Minibinder design against a MATH domain-containing protein

The target was a MATH domain-containing protein from Bilateria.

Target sequence: STNYTGVMTWIIQNYQRHKREAESGRVLSIYSQPFYTSRYGYKMCARIYPNGDGMGKGTHMSLFFVVMKGEYDALLPWPFRQKVTLMLLDQGVDRRHLSDTFRPDPTSSSFKQPTSDMNIASGCPLFVAHSVIKGSSYVKEDTIYIRIHVDTSDICDG

Starting binder sequence: GLEEKKKILKQHINYLFAQLRAFKAGEGGTKEVKAALAKYVDYGKKEGVEPNKEEVERMMRFLRKVIAETKNEKDKKDLKEVLDTLSKL

Nothing was measured: all structures and outcomes described here were computed by a predictive model.

1. The first candidate carried the binder replacement p.Phe62Gln, which was predicted to destabilize the complex severely. In the parent sequence, meaning the best design so far, Phe62 in helix 3 rested against target Gly54. With glutamine, the model could not place the binder reliably. Glycine leaves its backbone exposed to a flat ring, and a flexible, polar amide was probably a poor substitute. Phe62 stayed.

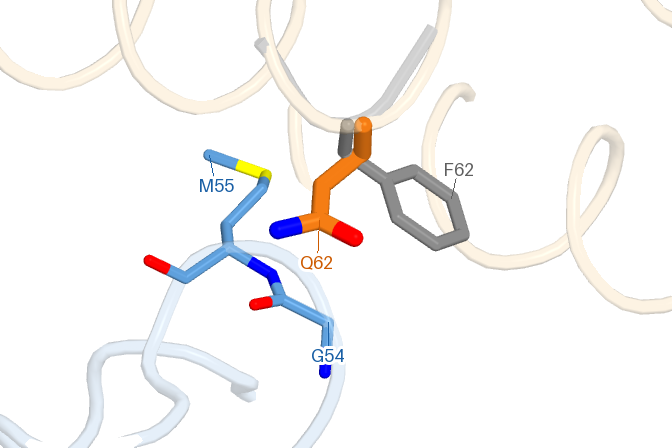
Replacement p.Phe62Gln, overlaid on the parent pose near target Gly54 and Met55, with the old side chain gray, the new one orange and target residues blue. Only one of the repeated predictions is pictured each time, with dashes for its possible hydrogen bonds; the discussion ignores those that don't recur across predictions.

2. With p.Arg58Leu, also in helix 3, the modelled interface improved. Arginine had touched target Met55 and Leu126 and formed hydrogen bonds to Thr59 and the Met55 backbone. Leucine gave up both bonds but kept the nonpolar contacts, and binder Phe62 now reached target Met55 too. This suggested that the patch suited a compact hydrophobic side chain better than a long, charged one. Leu58 entered the parent sequence.

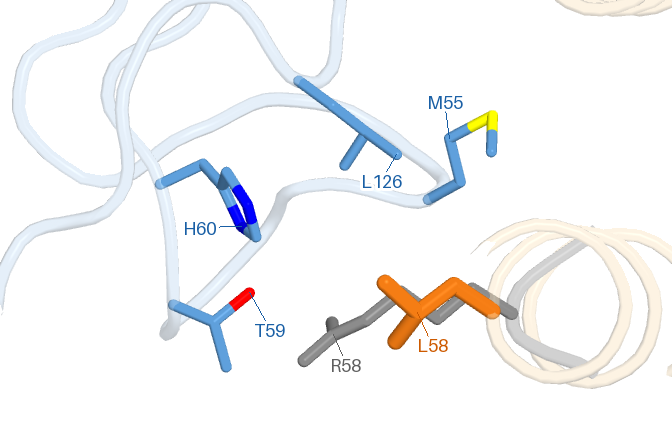
Replacement p.Arg58Leu with target Met55, Thr59, His60 and Leu126.

3. Next came p.Glu55Trp in helix 3, and computed binding went down. Both side chains lay against target Leu126, so the large indole found no additional partner, although binder Lys10 gained a contact with target Asp100. The contacts did not explain the decline, and Glu55 was retained.

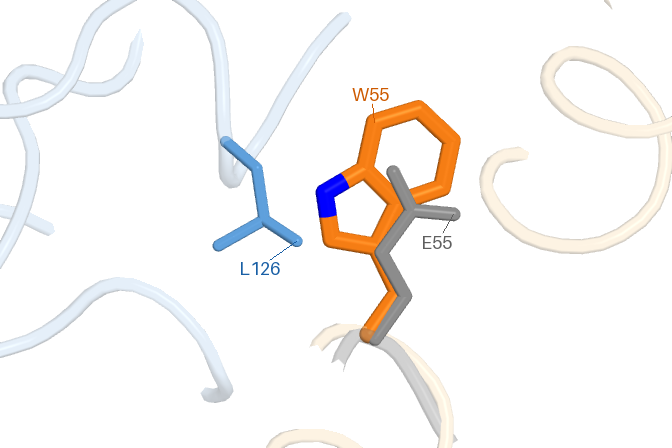
Replacement p.Glu55Trp beside target Leu126.

4. In helix 1, p.Phe17Val was predicted to diminish binding sharply. Phenylalanine had spread across target Asp53, Gly54, Met55, Phe64 and Pro125, whereas the valine candidate had no dependable bound arrangement. Valine is short, branches close to the backbone and is a modest helix former, so it may have lost the ring's packing while offering no polar interaction in return. It was not kept.

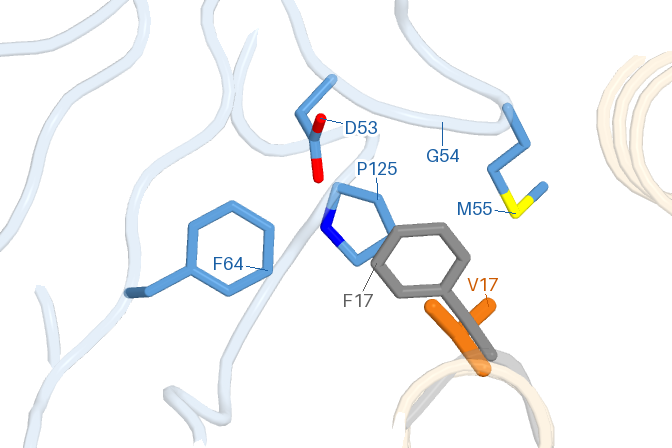
Replacement p.Phe17Val with target Asp53, Gly54, Met55, Phe64 and Pro125.

5. Under p.Phe62Asn, the modelled interface deteriorated greatly. The parent's ring covered target Gly54 and Met55, and with asparagine the binder's position became uncertain. Two amides had now given the same result, pointing to a need for nonpolar surface here. The parent sequence stood.

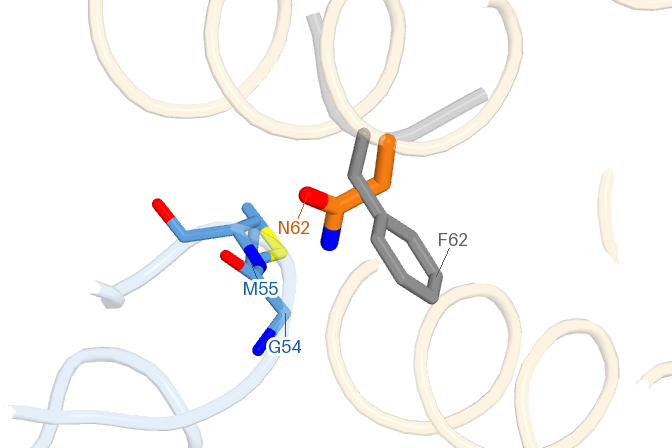
Replacement p.Phe62Asn, superimposed on the parent pose beside target Gly54 and Met55.

6. The helix 1 pair p.Asn14Tyr/p.Gln19Glu was predicted to boost binding substantially. Asn14 had met only target Pro125, while tyrosine lay along Cys124, Pro125 and Leu126. Gln19 had grazed target Ser108, and glutamate only brushed Thr107, Ser108 and Ser109. Meanwhile, binder Tyr15 exchanged its contact with target Ser108 for one with Phe102 and a hydrogen bond to the Arg103 backbone. Broader aromatic packing at position 14 was a plausible cause, but this candidate did not separate the two replacements. Both were carried forward.

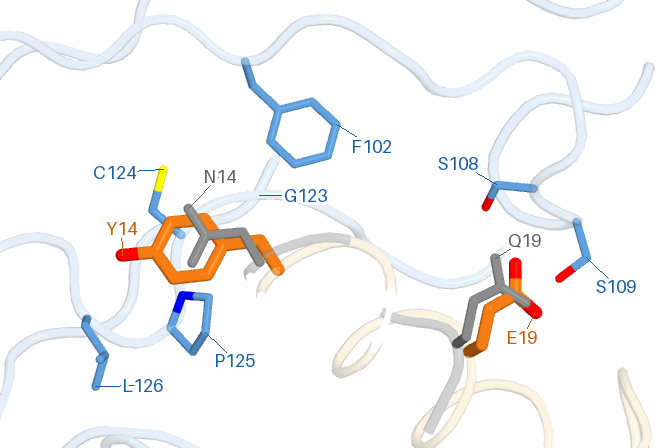
Replacements p.Asn14Tyr/p.Gln19Glu with target Phe102, Ser108, Ser109 and Gly123 through Leu126.

7. After p.Tyr15Asp in helix 1, computed binding was about the same. Tyrosine's contacts with target Phe102 and Asp105 disappeared, as did its hydrogen bond to the Arg103 backbone, and the new carboxylate sat near the similarly charged Asp105. Binder Gln11 gained a contact with target Arg103, but the contacts did not readily explain such tolerance. Tyr15 remained.

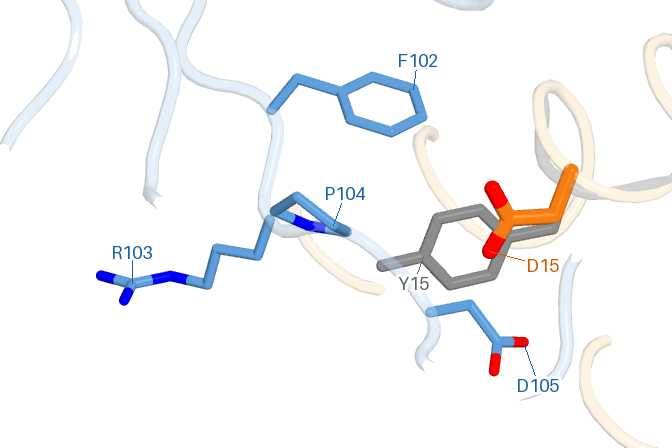
Replacement p.Tyr15Asp with target Phe102 through Asp105.

8. The replacement p.Phe62Leu was predicted to destabilize the complex. Leucine still touched target Gly54 but no longer reached Met55. Elsewhere, hydrogen bonds from binder Arg21 to target Tyr49 and from binder Arg61 to the target Lys57 backbone were lost, while binder Tyr14 and Arg21 gained contacts with target Phe102 and Ile120, respectively. Leucine cost less than either amide had, suggesting that hydrophobicity helped but the ring's breadth also mattered. Phe62 was kept.

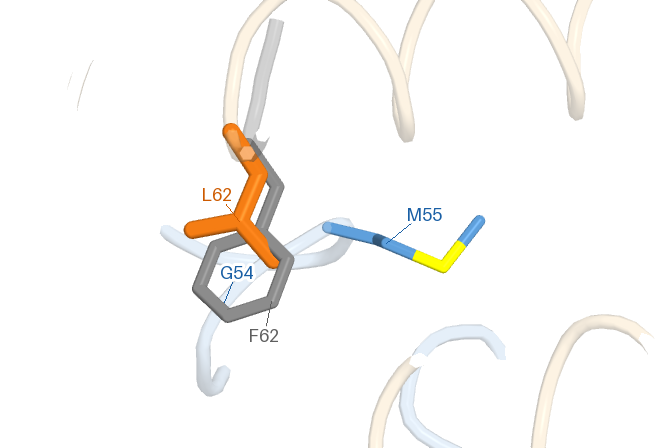
Replacement p.Phe62Leu beside target Gly54 and Met55.

9. With p.Phe17Asp, computed binding went up. Aspartate surrendered the ring's contacts with target Asp53, Gly54 and Phe64, kept those with Met55 and Pro125, and formed a hydrogen bond to the Met55 backbone. Binder Ile13 and Tyr14 also settled against target Met55, and binder Tyr15 reached target Pro104. Binder Arg21 lost its salt bridge to target Asp53 and its hydrogen bond to Tyr49, but escaped the like charge of Arg47. A carboxylate can accept a backbone hydrogen bond and valine's side chain cannot, which may explain why these two small residues fared so differently. Asp17 joined the parent sequence.

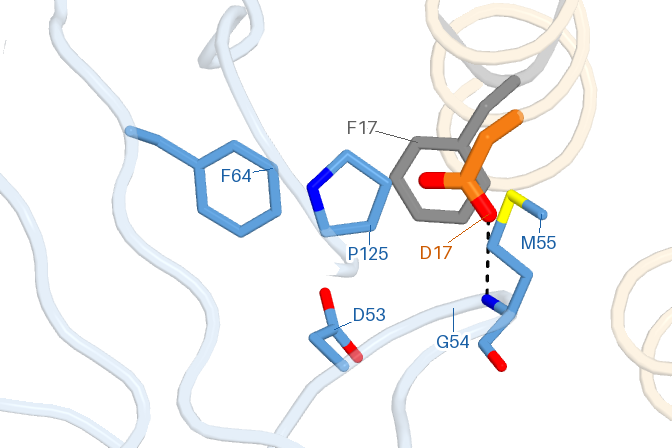
Replacement p.Phe17Asp with target Asp53, Gly54, Met55, Phe64 and Pro125.

10. The replacement p.Tyr14Phe left the modelled interface essentially unchanged. Either ring contacted target Met55, Cys124, Pro125 and Leu126, so the aromatic surface appeared to matter more than the hydroxyl. The parent sequence retained Tyr14.

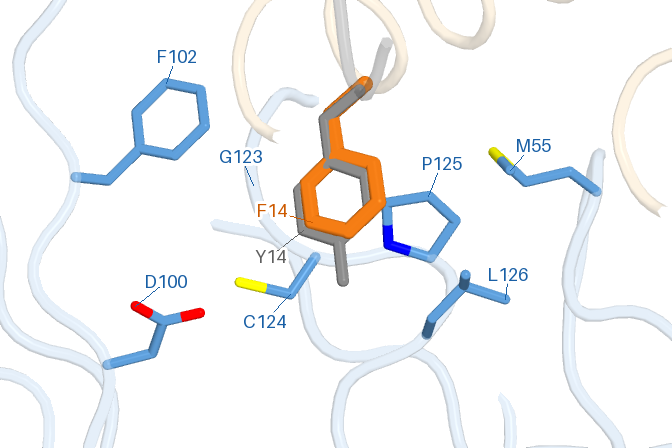
Replacement p.Tyr14Phe with target residues including Met55, Cys124, Pro125 and Leu126.

11. Computed binding for p.Tyr15Arg held roughly steady. In this parent, tyrosine contacted target Phe102, Pro104, Asp105, Ser108 and Phe111, with hydrogen bonds to the backbones of Arg103 and Asp105. Arginine merely lay against Asp105. As with aspartate, a well-connected side chain proved replaceable, a reminder that contacts alone do not establish importance. Arginine was not adopted.

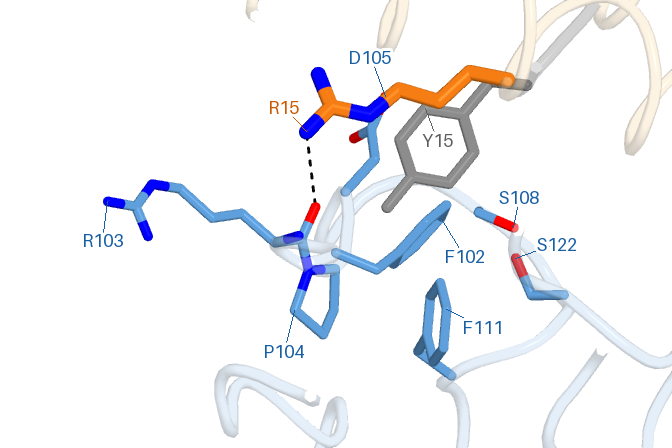
Replacement p.Tyr15Arg with target Phe102 through Asp105, Ser108, Phe111 and Ser122.

12. The reversion p.Glu19Gln was predicted neither to boost nor to diminish binding appreciably. Glutamate had skimmed target Ser108 and Ser109, glutamine skimmed only Ser108, and binder Tyr15 lost its contacts with target Pro104 and Ser108. Undoing this half of the sixth candidate made little difference, which implicated Tyr14 as the main source of that gain. Glu19 stayed.

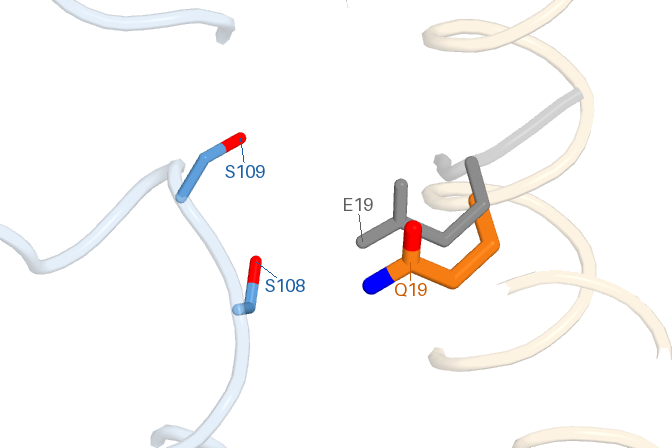
Replacement p.Glu19Gln near target Ser108 and Ser109.

13. For p.Tyr15Met/p.Asn72Asp, the predicted stability of the complex scarcely moved. Methionine preserved contacts with target Phe102, Asp105 and Phe111, but not those with Pro104 and Ser108 or the backbone hydrogen bonds. Binder position 72, in a loop, had no lasting contact with the target as either residue. The result fitted the tolerance already seen at position 15, and neither replacement was kept.

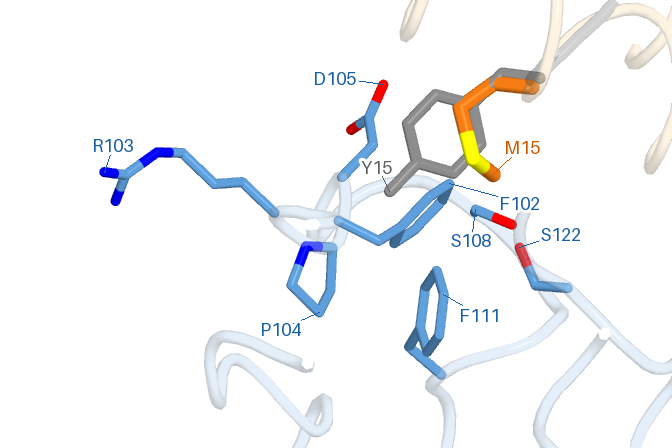
Replacement p.Tyr15Met with target residues including Phe102, Asp105 and Phe111.

14. Near the start of helix 1, p.Glu4Asn made no appreciable difference to computed binding. Neither side chain engaged the target consistently, so removing the charge probably had little to disturb. Glu4 was retained.

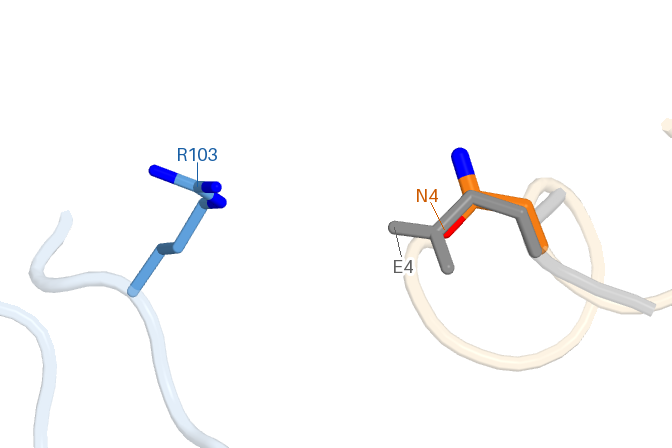
Replacement p.Glu4Asn with target Arg103.

15. With p.Glu19Thr, the modelled interface was about as good as the parent's. Threonine lost glutamate's glancing contacts with target Ser108 and Ser109, and binder Tyr15 no longer touched target Pro104. Position 19 again behaved as a peripheral site, and the parent sequence stood.

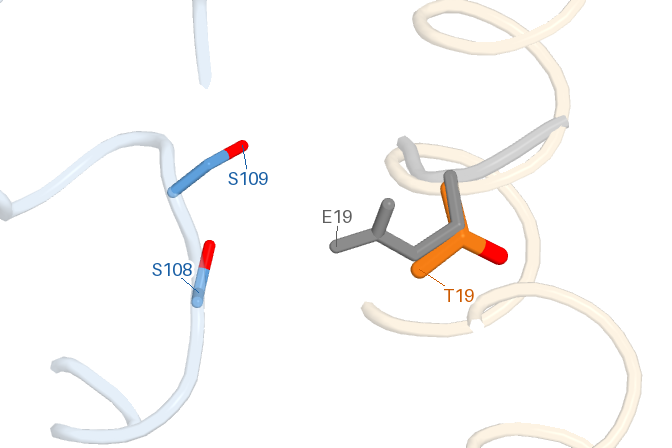
Replacement p.Glu19Thr near target Ser108 and Ser109.

The best design overall was the ninth candidate, carrying p.Asn14Tyr/p.Phe17Asp/p.Gln19Glu/p.Arg58Leu. Its computed binding was far better than that of the starting design, and its interface was predicted with confidence.

Final binder sequence: GLEEKKKILKQHIYYLDAELRAFKAGEGGTKEVKAALAKYVDYGKKEGVEPNKEEVELMMRFLRKVIAETKNEKDKKDLKEVLDTLSKL

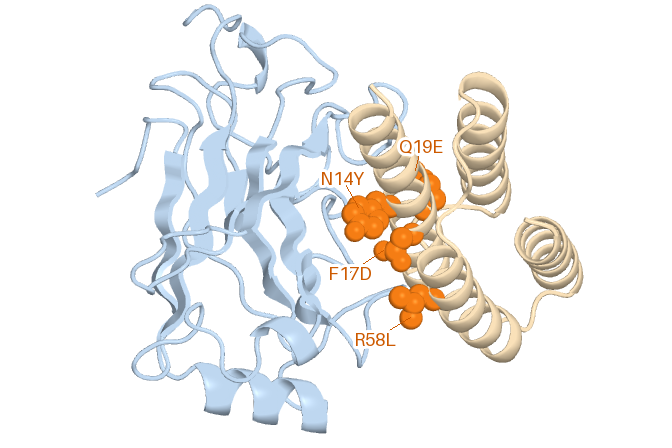
The whole final complex, with the target pale blue, the binder pale orange and side chains that differ from the start as orange spheres.

The predictions favored a binder whose helices 1 and 3 covered the target's loop residues Gly54, Met55 and Cys124 through Leu126. On the binder, this meant an aromatic ring at position 14, either tyrosine or phenylalanine, a hydrophobic leucine at 58 and phenylalanine at 62. At 17, an aspartate bonded to the target Met55 backbone was preferred over the original ring. Binder Ile13 and Met59 added packing around target Met55, binder Gln11 bonded to the backbone of target Thr101 and Arg103, and binder Lys10 and Lys39 formed salt bridges with target Asp100 and Asp105, respectively, although none of these supporting positions was varied. Binder positions 4, 15 and 19 tolerated every replacement tried. The predictions argued most strongly against polar amides at 62 and valine at 17, and also against leucine at 62 and tryptophan at binder position 55.